# Review of an antibody Fv against a bacterial SET domain methyltransferase

The target is a bacterial SET domain-containing protein-lysine N-methyltransferase: MLHIPSLYIAPSPLGGRGVFTSEPLEEGSIIEISPVIVLPAKDLPAIHRTYLHDYYFLWEDGQCAIALGYGSLYNHAEHPVAEYGMDYADQSISFYCIRAIEAGEEITINYIAGGNEKGEIWFEPR

The starting Fv, numbered sequentially along each chain (H: heavy, L: light, target residues unprefixed): VH: QVQLQESGPGLVKPSQTLSLTCSFSGFSISAPNTIVGWIRQPSGKGLEWLAYILFSGGKEYNPSLKSRLTISKDTSKNQVSLKITSVTAADTAVYFCARAFKYRIPYWGQGTLVTVSS VL: DIQMTQSTSSLSASVGDRVTITCRASQRISNGLAWYQQKPGKAVKLLIYEASRLASGVPSRFSGSGSGTDYTLTISSLQQEDFATYFCQQSYDLQVTFGQGTKLEIK

In silico complex, binder last:
Amino acid sequence: MLHIPSLYIAPSPLGGRGVFTSEPLEEGSIIEISPVIVLPAKDLPAIHRTYLHDYYFLWEDGQCAIALGYGSLYNHAEHPVAEYGMDYADQSISFYCIRAIEAGEEITINYIAGGNEKGEIWFEPR
Amino acid sequence: QVQLQESGPGLVKPSQTLSLTCSFSGFSISAPNTIVGWIRQPSGKGLEWLAYILFSGGKEYNPSLKSRLTISKDTSKNQVSLKITSVTAADTAVYFCARAFKYRIPYWGQGTLVTVSS
Amino acid sequence: DIQMTQSTSSLSASVGDRVTITCRASQRISNGLAWYQQKPGKAVKLLIYEASRLASGVPSRFSGSGSGTDYTLTISSLQQEDFATYFCQQSYDLQVTFGQGTKLEIK
């Protein structure tokens, strides 16, 4: 697992807790590579009926995954500062800046949109 | 800007197969965490979920209609299709395509009316 | 199958009123509930998810509350553009189901 050392958890105006950076970050930089726990497809209905229903990611073959580190804790924004990409072979999710992020700013993703078109060049399925 | 556009026949005769297509823009149906599918609304009635297809190819059907439904995707065209076999007047409805997230639906198409009539 | 019930099919109100719309689930749904607004000729709009979280771009006069089986959508000060049909939907089970709708009309 790899994440930048400036990450911290604090109360979020978006609700609950959020993940923040204490240092400015450049566009395109890697924020975190989170290992995941992959659950078989048969477990999806059960996990969905728990508090984890807003924390899991859909995985390949109808599976779902729980990201470790900060990976399940990034809050949603419609206009996020970060995006994510799946590495199915290494069972990880990478988070990276899509614009410069200021020190003290919350790191957000748009997990409703499901990521970018064509998949990211650094995180293609294997 | 996410956009969903339904395309359908307008009129279908009873016992025929109804075919619908949804074209998506502003996101890829192959993007991680993507769930897309179909919901319908008969005139003056409530909403009824029909089917979803996941970015990975997994399919989910309304159990009461499962034997008549087929959902499929064409990733090269960024399109999802629904077929309903053996239609009757009860299948007359407005059909919406949808993009779901954790099974709530932030994005809906404007809907397309399909009338089943002889 | 989780049945969603909106016992009131139609509700009359005036601009400025506080309006409450209710929804009941046939079993506990652990706040897996969404509210939608439907107007003729317009796309259906997500208002509230997870019972109480406001969707992006939705005015703060909309709020959701409830737990277990009983859920409420509240419009704190009704505006002209809020006259529409409102649906609840459970997102607790993968087989999603909707309430019958409540039409909000001008008094």
């Amino acid at each position: 697992m790899l994440h930048i050392p400036s990450l911290y958890i604090a109360p979020s105006p978006l609700g609950g807790r959020g993940v923040f950076t204490s240092e400015p970050l450049e566009e395109g930089s890697i924020i975190e590579i989170s290992p995941v726990i992959v659950l078989p497809a048969k477990d999806l209905p059960a996990i969905h009926r728990t508090y984890l229903h807003d924390y899991y990611f859909l995985w390949e073959d109808g599976q779902c995954a729980i990201a470790l580190g900060y990976g399940s804790l990034y809050n949603h924004a419609e206009h996020p500062v970060a995006e994510y990409g799946m590495d199915y072979a290494d069972q990880s999710i990478s988070f990276y800046c899509i614009r410069a992020i200021e020190a003290g700013e919350e790191i957000t993703i748009n997990y409703i949109a499901g990521g970018n078109e064509k998949g990211e060049i650094w995180f293609e399925p294997r | 800007q996410v956009q969903l556009q339904e395309s359908g026949p307008g009129l279908v005769k009873p016992s025929q197969t109804l075919s619908l297509t949804c074209s998506f823009s502003g996101f890829s149906i192959s993007a991680p965490n993507t769930i897309v599918g179909w919901i319908r609304q008969p005139s003056g009635k409530g909403l009824e979920w029909l089917a979803y297809i996941l970015f990975s190819g997994g399919k989910e059907y309304n159990p009461s209609l499962k034997s008549r439904l087929t959902i499929s995707k064409d990733t090269s065209k960024n399109q999802v299709s629904l077929k309903i076999t053996s239609v009757t007047a009860a299948d007359t409805a407005v059909y919406f395509c949808a993009r779901a997230f954790k099974y709530r639906i932030p994005y809906w198409g404007q809907g397309t009316l399909v009338t089943v009539s002889s | 199958d989780i049945q969603m019930t909106q016992s009131t099919s139609s509700l009359s109100a005036s601009v400025g009123d506080r309006v409450t719309i209710t929804c009941r689930a046939s079993q506990r749904i652990s706040n897996g509930l969404a509210w939608y607004q439907q107007k003729p000729g317009k796309a259906v709009k997500l208002l509230i998810y997870e019972a109480s979280r406001l969707a992006s771009g939705v005015p703060s006069r909309f709020s959701g509350s409830g737990s277990g089986t009983d859920y409420t959508l509240t419009i704190s000060s009704l505006q002209q553009e809020d006259f529409a049909t409102y649906f609840c939907q459970q997102s607790y089970d993968l087989q999603v189901t909707f309430g019958q709708g409540t039409k909000l009309e001008i008094k």

Every structure here, and every gain, loss or tie, is a computed estimate rather than a measurement.

Round 1. The binder bearing H:Ser56→Asp, H:Phe101→Trp and L:Leu94→Tyr is predicted to bind far worse than the starting design, which remains the template. Originally, H:Ser56 lies against Glu60 and Asp61 and hydrogen-bonds to the Gly62 backbone, H:Phe101 rests on Tyr111 and Ile112, and L:Leu94 meets the helical residues Leu44, Pro45 and His48. The variant cannot be placed reliably. Repulsion between aspartate and its acidic neighbours is plausible, as is crowding by the larger rings.

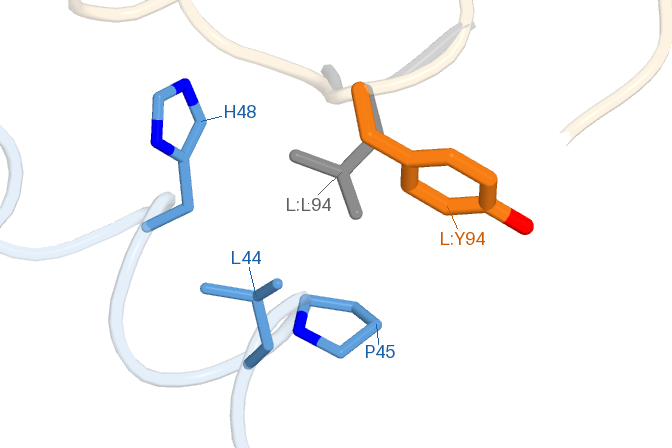
L:Leu94→Tyr overlaid on the earlier pose, with the old side chain gray, the new one orange and the target's Leu44, Pro45 and His48 blue. Only one of the repeated predictions is pictured each time, with dashes for its possible hydrogen bonds; the text counts only contacts that most of the models share.

Round 2. With H:Asn33→Gln, predicted binding improves, and the variant becomes the template. In CDR-H1, asparagine touches Phe57 and hydrogen-bonds to Tyr84 and the Leu58 backbone. Glutamine keeps the backbone bond, gives up the one to Tyr84, and lies against Phe57, Leu58, Tyr84 and Gly114. Its extra methylene may improve the fit against these strands, although H:Phe55 loses contact with Trp59.

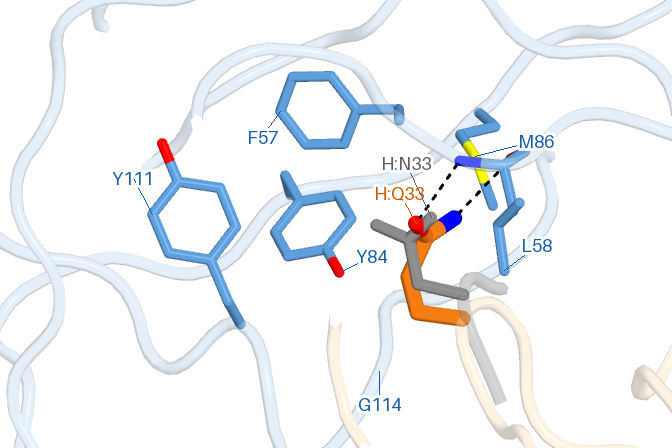
H:Asn33→Gln among Phe57, Leu58, Tyr84 and Gly114.

Round 3. As for L:Ser30→Asn, L:Gly32→Arg and L:Glu50→Tyr, the binder ends up weaker in the prediction, and the template stays. Position L:30 is peripheral either way. L:Arg32 adds hydrogen bonds to His53 and the Thr50 backbone, plus a salt bridge to Asp54. However, L:Tyr50 forfeits glutamate's hydrogen bond to His53 and only grazes Tyr51 and Asp54, while H:Lys102 and L:Tyr92 lose bonds to the target backbone. These losses may outweigh the arginine's contacts.

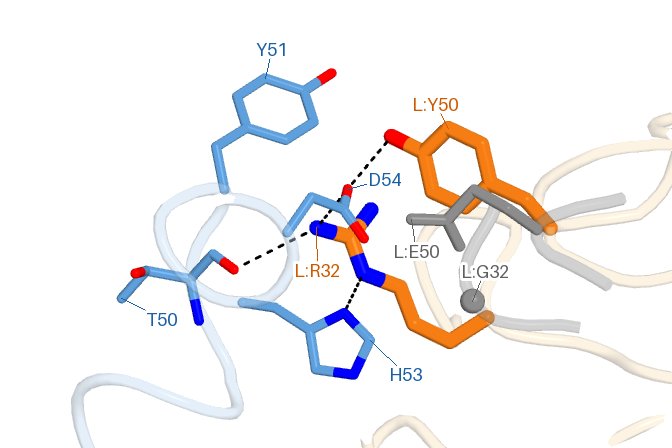
L:Glu50→Tyr and L:Gly32→Arg beside Thr50, Tyr51, His53 and Asp54.

Round 4. The binder bearing H:Arg99→Tyr and L:Gln27→Trp is expected to hold the target better, and both swaps enter the template. In CDR-H3, arginine contacts Ile112 and bonds to its backbone. Tyrosine covers both Ile112 and Ala113 and bonds to the Ala113 backbone. Nearby, H:Phe27 gains contact with Ala113, and elsewhere L:Tyr92 reaches His53. Since L:Trp27 trades a hydrogen bond to Arg49 for a glancing touch, the ring on the nonpolar loop residues seems the likelier contributor, though neither swap is tested alone.

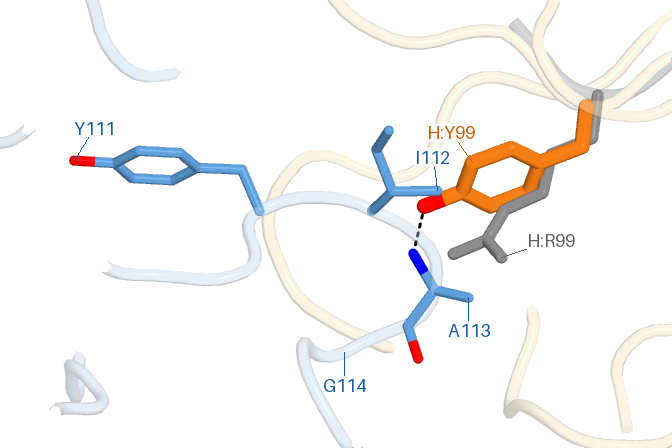
H:Arg99→Tyr beside Tyr111, Ile112, Ala113 and Gly114.

Round 5. With H:Phe27→Leu, L:Glu50→Tyr and L:Leu94→Tyr, modelled binding suffers badly, so none is kept. In the template, H:Phe27 contacts Ala113 and Phe123, L:Glu50 bonds to His53, and L:Leu94 sits against the helix around Pro45. No dependable pose emerges to show which disturbance matters, although both tyrosines have already appeared in losing combinations.

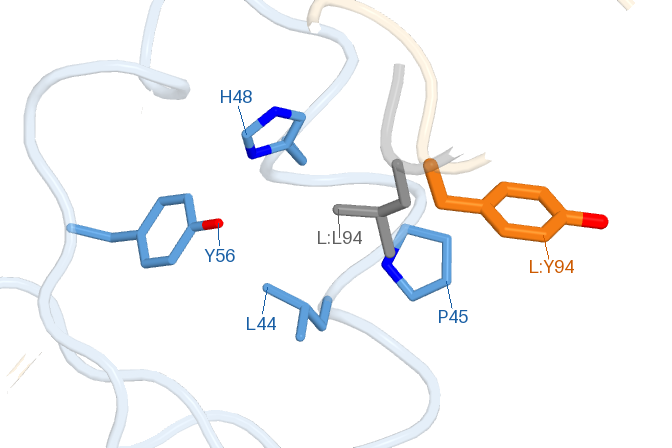
L:Leu94→Tyr overlaid on the earlier pose, near Leu44, Pro45, His48 and Tyr56.

Round 6. As for H:Arg104→Leu and L:Tyr92→Phe, computed binding ends up far weaker, and the template is unchanged. Leucine touches Trp122 but cannot replace arginine's salt bridge to Asp54. Phenylalanine stays against Arg49 but loses tyrosine's bond to that residue's backbone and its contacts with Thr50 and His53. The bond from L:Glu50 to His53 also goes. Stripping polar groups from this polar patch probably explains the drop.

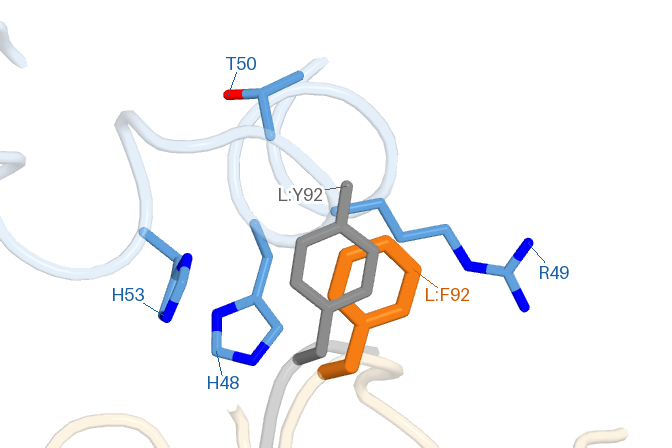
L:Tyr92→Phe with His48, Arg49, Thr50 and His53.

Round 7. The binder bearing H:Gln33→Phe is predicted to stick far less well than the template and is set aside. Glutamine fits against Phe57 and Leu58 while bonding to the Leu58 backbone. The variant has no trustworthy placement, but a rigid ring with no hydrogen-bonding group plausibly suits neither the space nor the exposed backbone.

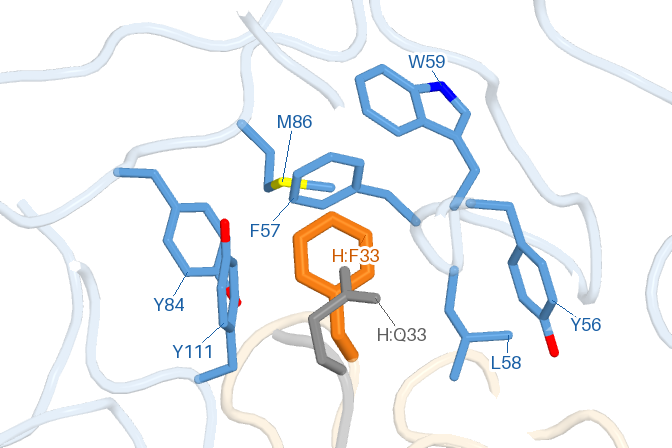
H:Gln33→Phe overlaid on the earlier pose, among Phe57, Leu58, Tyr84 and Met86.

Round 8. With H:Gln33→His, predicted binding falls sharply, and glutamine stays. Histidine retains the Phe57 and Leu58 contacts and the backbone bond, and adds a hydrogen bond to Tyr84, while H:Leu54 loses touch with Leu58. These contacts do not explain so large a loss. Hydrogen bonding alone appears insufficient here.

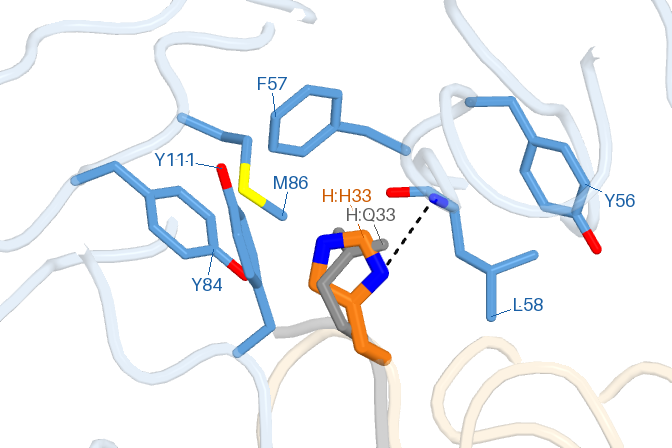
H:Gln33→His among Phe57, Leu58 and Tyr84.

Round 9. As for H:Ser56→Ala, H:Tyr103→His and L:Gly32→Lys, the binder comes out with much lower expected affinity, and all are dropped. In the template, H:Ser56 touches Glu60 and bonds to the Gly62 backbone, H:Tyr103 leans on His48, and L:Gly32 scarcely reaches His53. Losing the serine hydroxyl or shrinking the ring could matter, but the variant's position is too uncertain to tell.

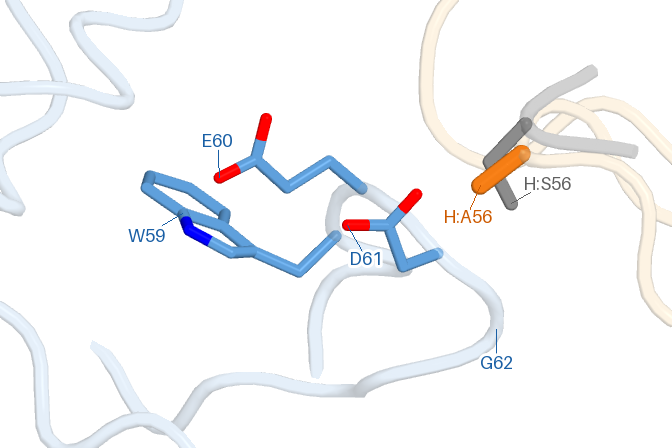
H:Ser56→Ala overlaid on the earlier pose, beside Trp59, Glu60, Asp61 and Gly62.

Round 10. The binder bearing H:Gln33→Leu is computed to bind far worse, leaving the template as it is. Leucine is close to glutamine in size, but its side chain cannot hydrogen-bond to the Leu58 backbone, and no reliable complex results. Taken with asparagine, phenylalanine and histidine, this suggests that the site needs reach, flexibility and a polar tip together.

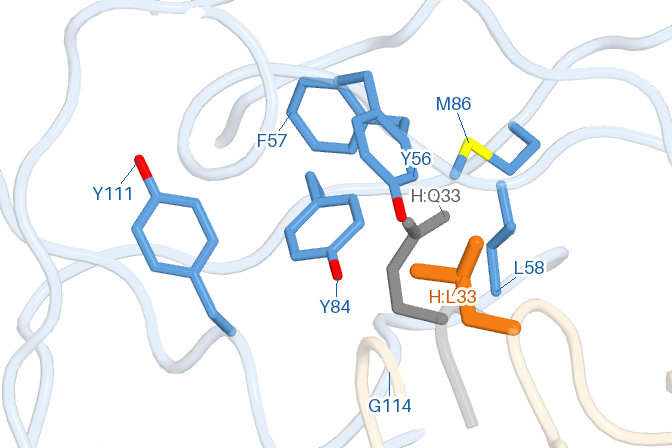
H:Gln33→Leu among Phe57, Leu58, Tyr84 and Gly114.

Round 11. With L:Arg53→Lys, modelled binding is essentially unaffected, and the template keeps arginine. This CDR-L2 residue only brushes Leu14, Gly15, Gly16 and Asn75, whereas lysine forms a salt bridge to Asp54. The new pairing may add little because H:Arg104 already engages that carboxylate.

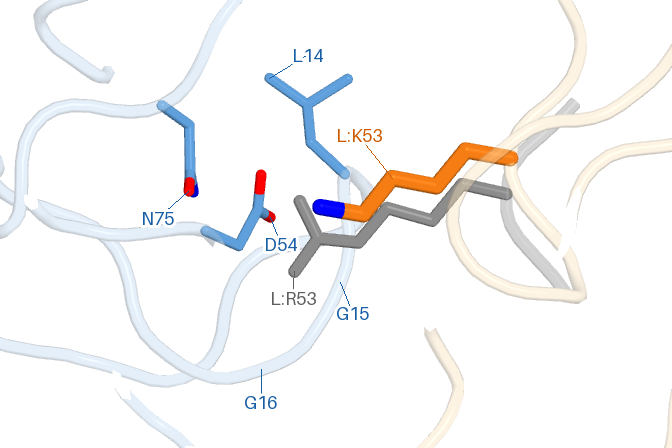
L:Arg53→Lys with Leu14, Gly15, Gly16, Asp54 and Asn75.

Round 12. As for L:Asp93→Leu and L:Leu94→Tyr, predicted binding ends up far poorer, and neither is retained. The first removes a negative charge beside Arg49, and the second puts a larger ring where leucine meets Leu44, Pro45 and His48. The new contacts cannot be assigned with confidence. Every variant carrying L:Tyr94 fares this badly, which suggests crowding at the helix, but other swaps always accompany it.

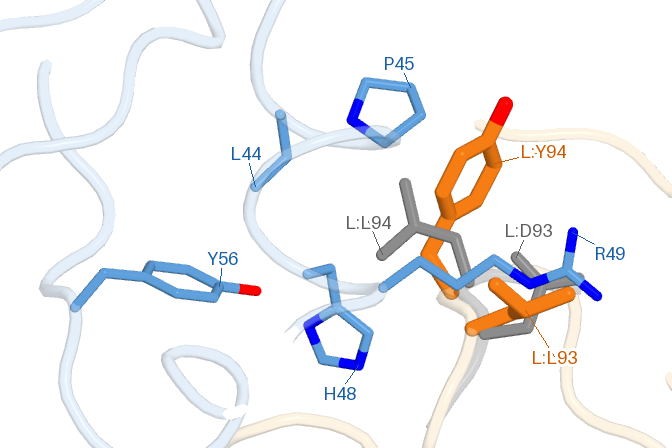
L:Leu94→Tyr and L:Asp93→Leu overlaid on the earlier pose, near Leu44, Pro45, His48 and Arg49.

Round 13. The binder bearing H:Gly58→Ala, L:Trp27→Gln and L:Gly32→Arg is predicted to bind more tightly and becomes the template. H:Ala58 just skims Asp61 and Gly62, and the restored L:Gln27 makes no lasting contact. Where glycine offers almost nothing, L:Arg32 hydrogen-bonds to the backbones of His48, Arg49 and Thr50, and both bonds to and rests on His53. H:Lys102 also gains a bond to the His53 backbone. Arginine's long, donor-rich side chain suits backbone carbonyls and may drive the gain, though it is not isolated. Its companion swaps may account for the different result in round 3.

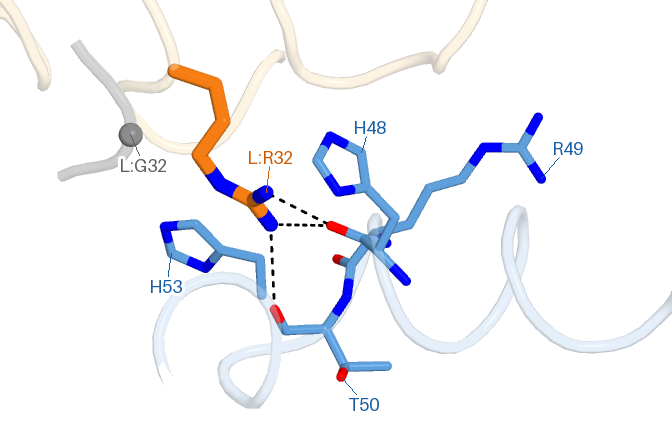
L:Gly32→Arg beside His48, Arg49, Thr50 and His53.

Round 14. With L:Arg32→Gly and L:Tyr92→Trp, computed binding suffers, and the template stands. Tryptophan spreads over Arg49, Thr50 and His53, where tyrosine now touches only Arg49. Glycine, however, gives up all of arginine's contacts, and H:Lys102 loses its bond to the His53 backbone. Broader aromatic contact apparently cannot replace that hydrogen-bond network.

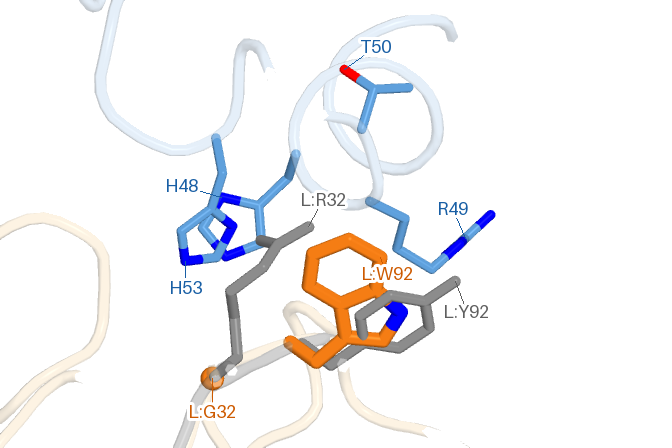
L:Arg32→Gly and L:Tyr92→Trp beside His48, Arg49, Thr50 and His53.

The best design overall is the round 13 template, which differs from the start by H:Asn33→Gln, H:Gly58→Ala, H:Arg99→Tyr and L:Gly32→Arg. It is predicted to bind far better than the start, with a confidently modelled interface.

Its sequence: VH: QVQLQESGPGLVKPSQTLSLTCSFSGFSISAPQTIVGWIRQPSGKGLEWLAYILFSGAKEYNPSLKSRLTISKDTSKNQVSLKITSVTAADTAVYFCAYAFKYRIPYWGQGTLVTVSS VL: DIQMTQSTSSLSASVGDRVTITCRASQRISNRLAWYQQKPGKAVKLLIYEASRLASGVPSRFSGSGSGTDYTLTISSLQQEDFATYFCQQSYDLQVTFGQGTKLEIK

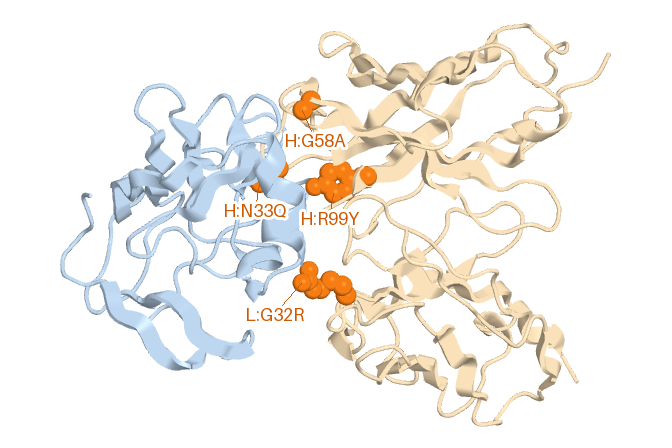
The whole final complex, with the target pale blue, the binder pale orange and the side chains that differ from the start as orange spheres.

Against this target, the predictions favor nonpolar cover on two patches. Around Phe57 and Leu58, H:Ile35, H:Leu54 and H:Phe55 supply it, while H:Gln33 bonds to the strand backbone. That glutamine is the best-supported preference, since it beats asparagine, histidine, leucine and phenylalanine in single swaps. On the loop from Tyr111 to Ala113, the favored design uses aromatic rings at H:27, H:99 and H:101.

From His48 to Asp54, the predictions favor polar partners: arginine at L:32 for the backbone, glutamate at L:50 for His53, aspartate at L:93 for Arg49, and arginine at H:104 for Asp54, with H:Lys102 bonding to the adjoining backbone. Leucine at L:94 covers the neighbouring helix. On the evidence of combined swaps only, they discourage tyrosine at L:50 or L:94, replacing H:Ser56, and removing the polar groups of H:Arg104 and L:Tyr92. An extra hydrogen bond or salt bridge does not by itself ensure better predicted binding.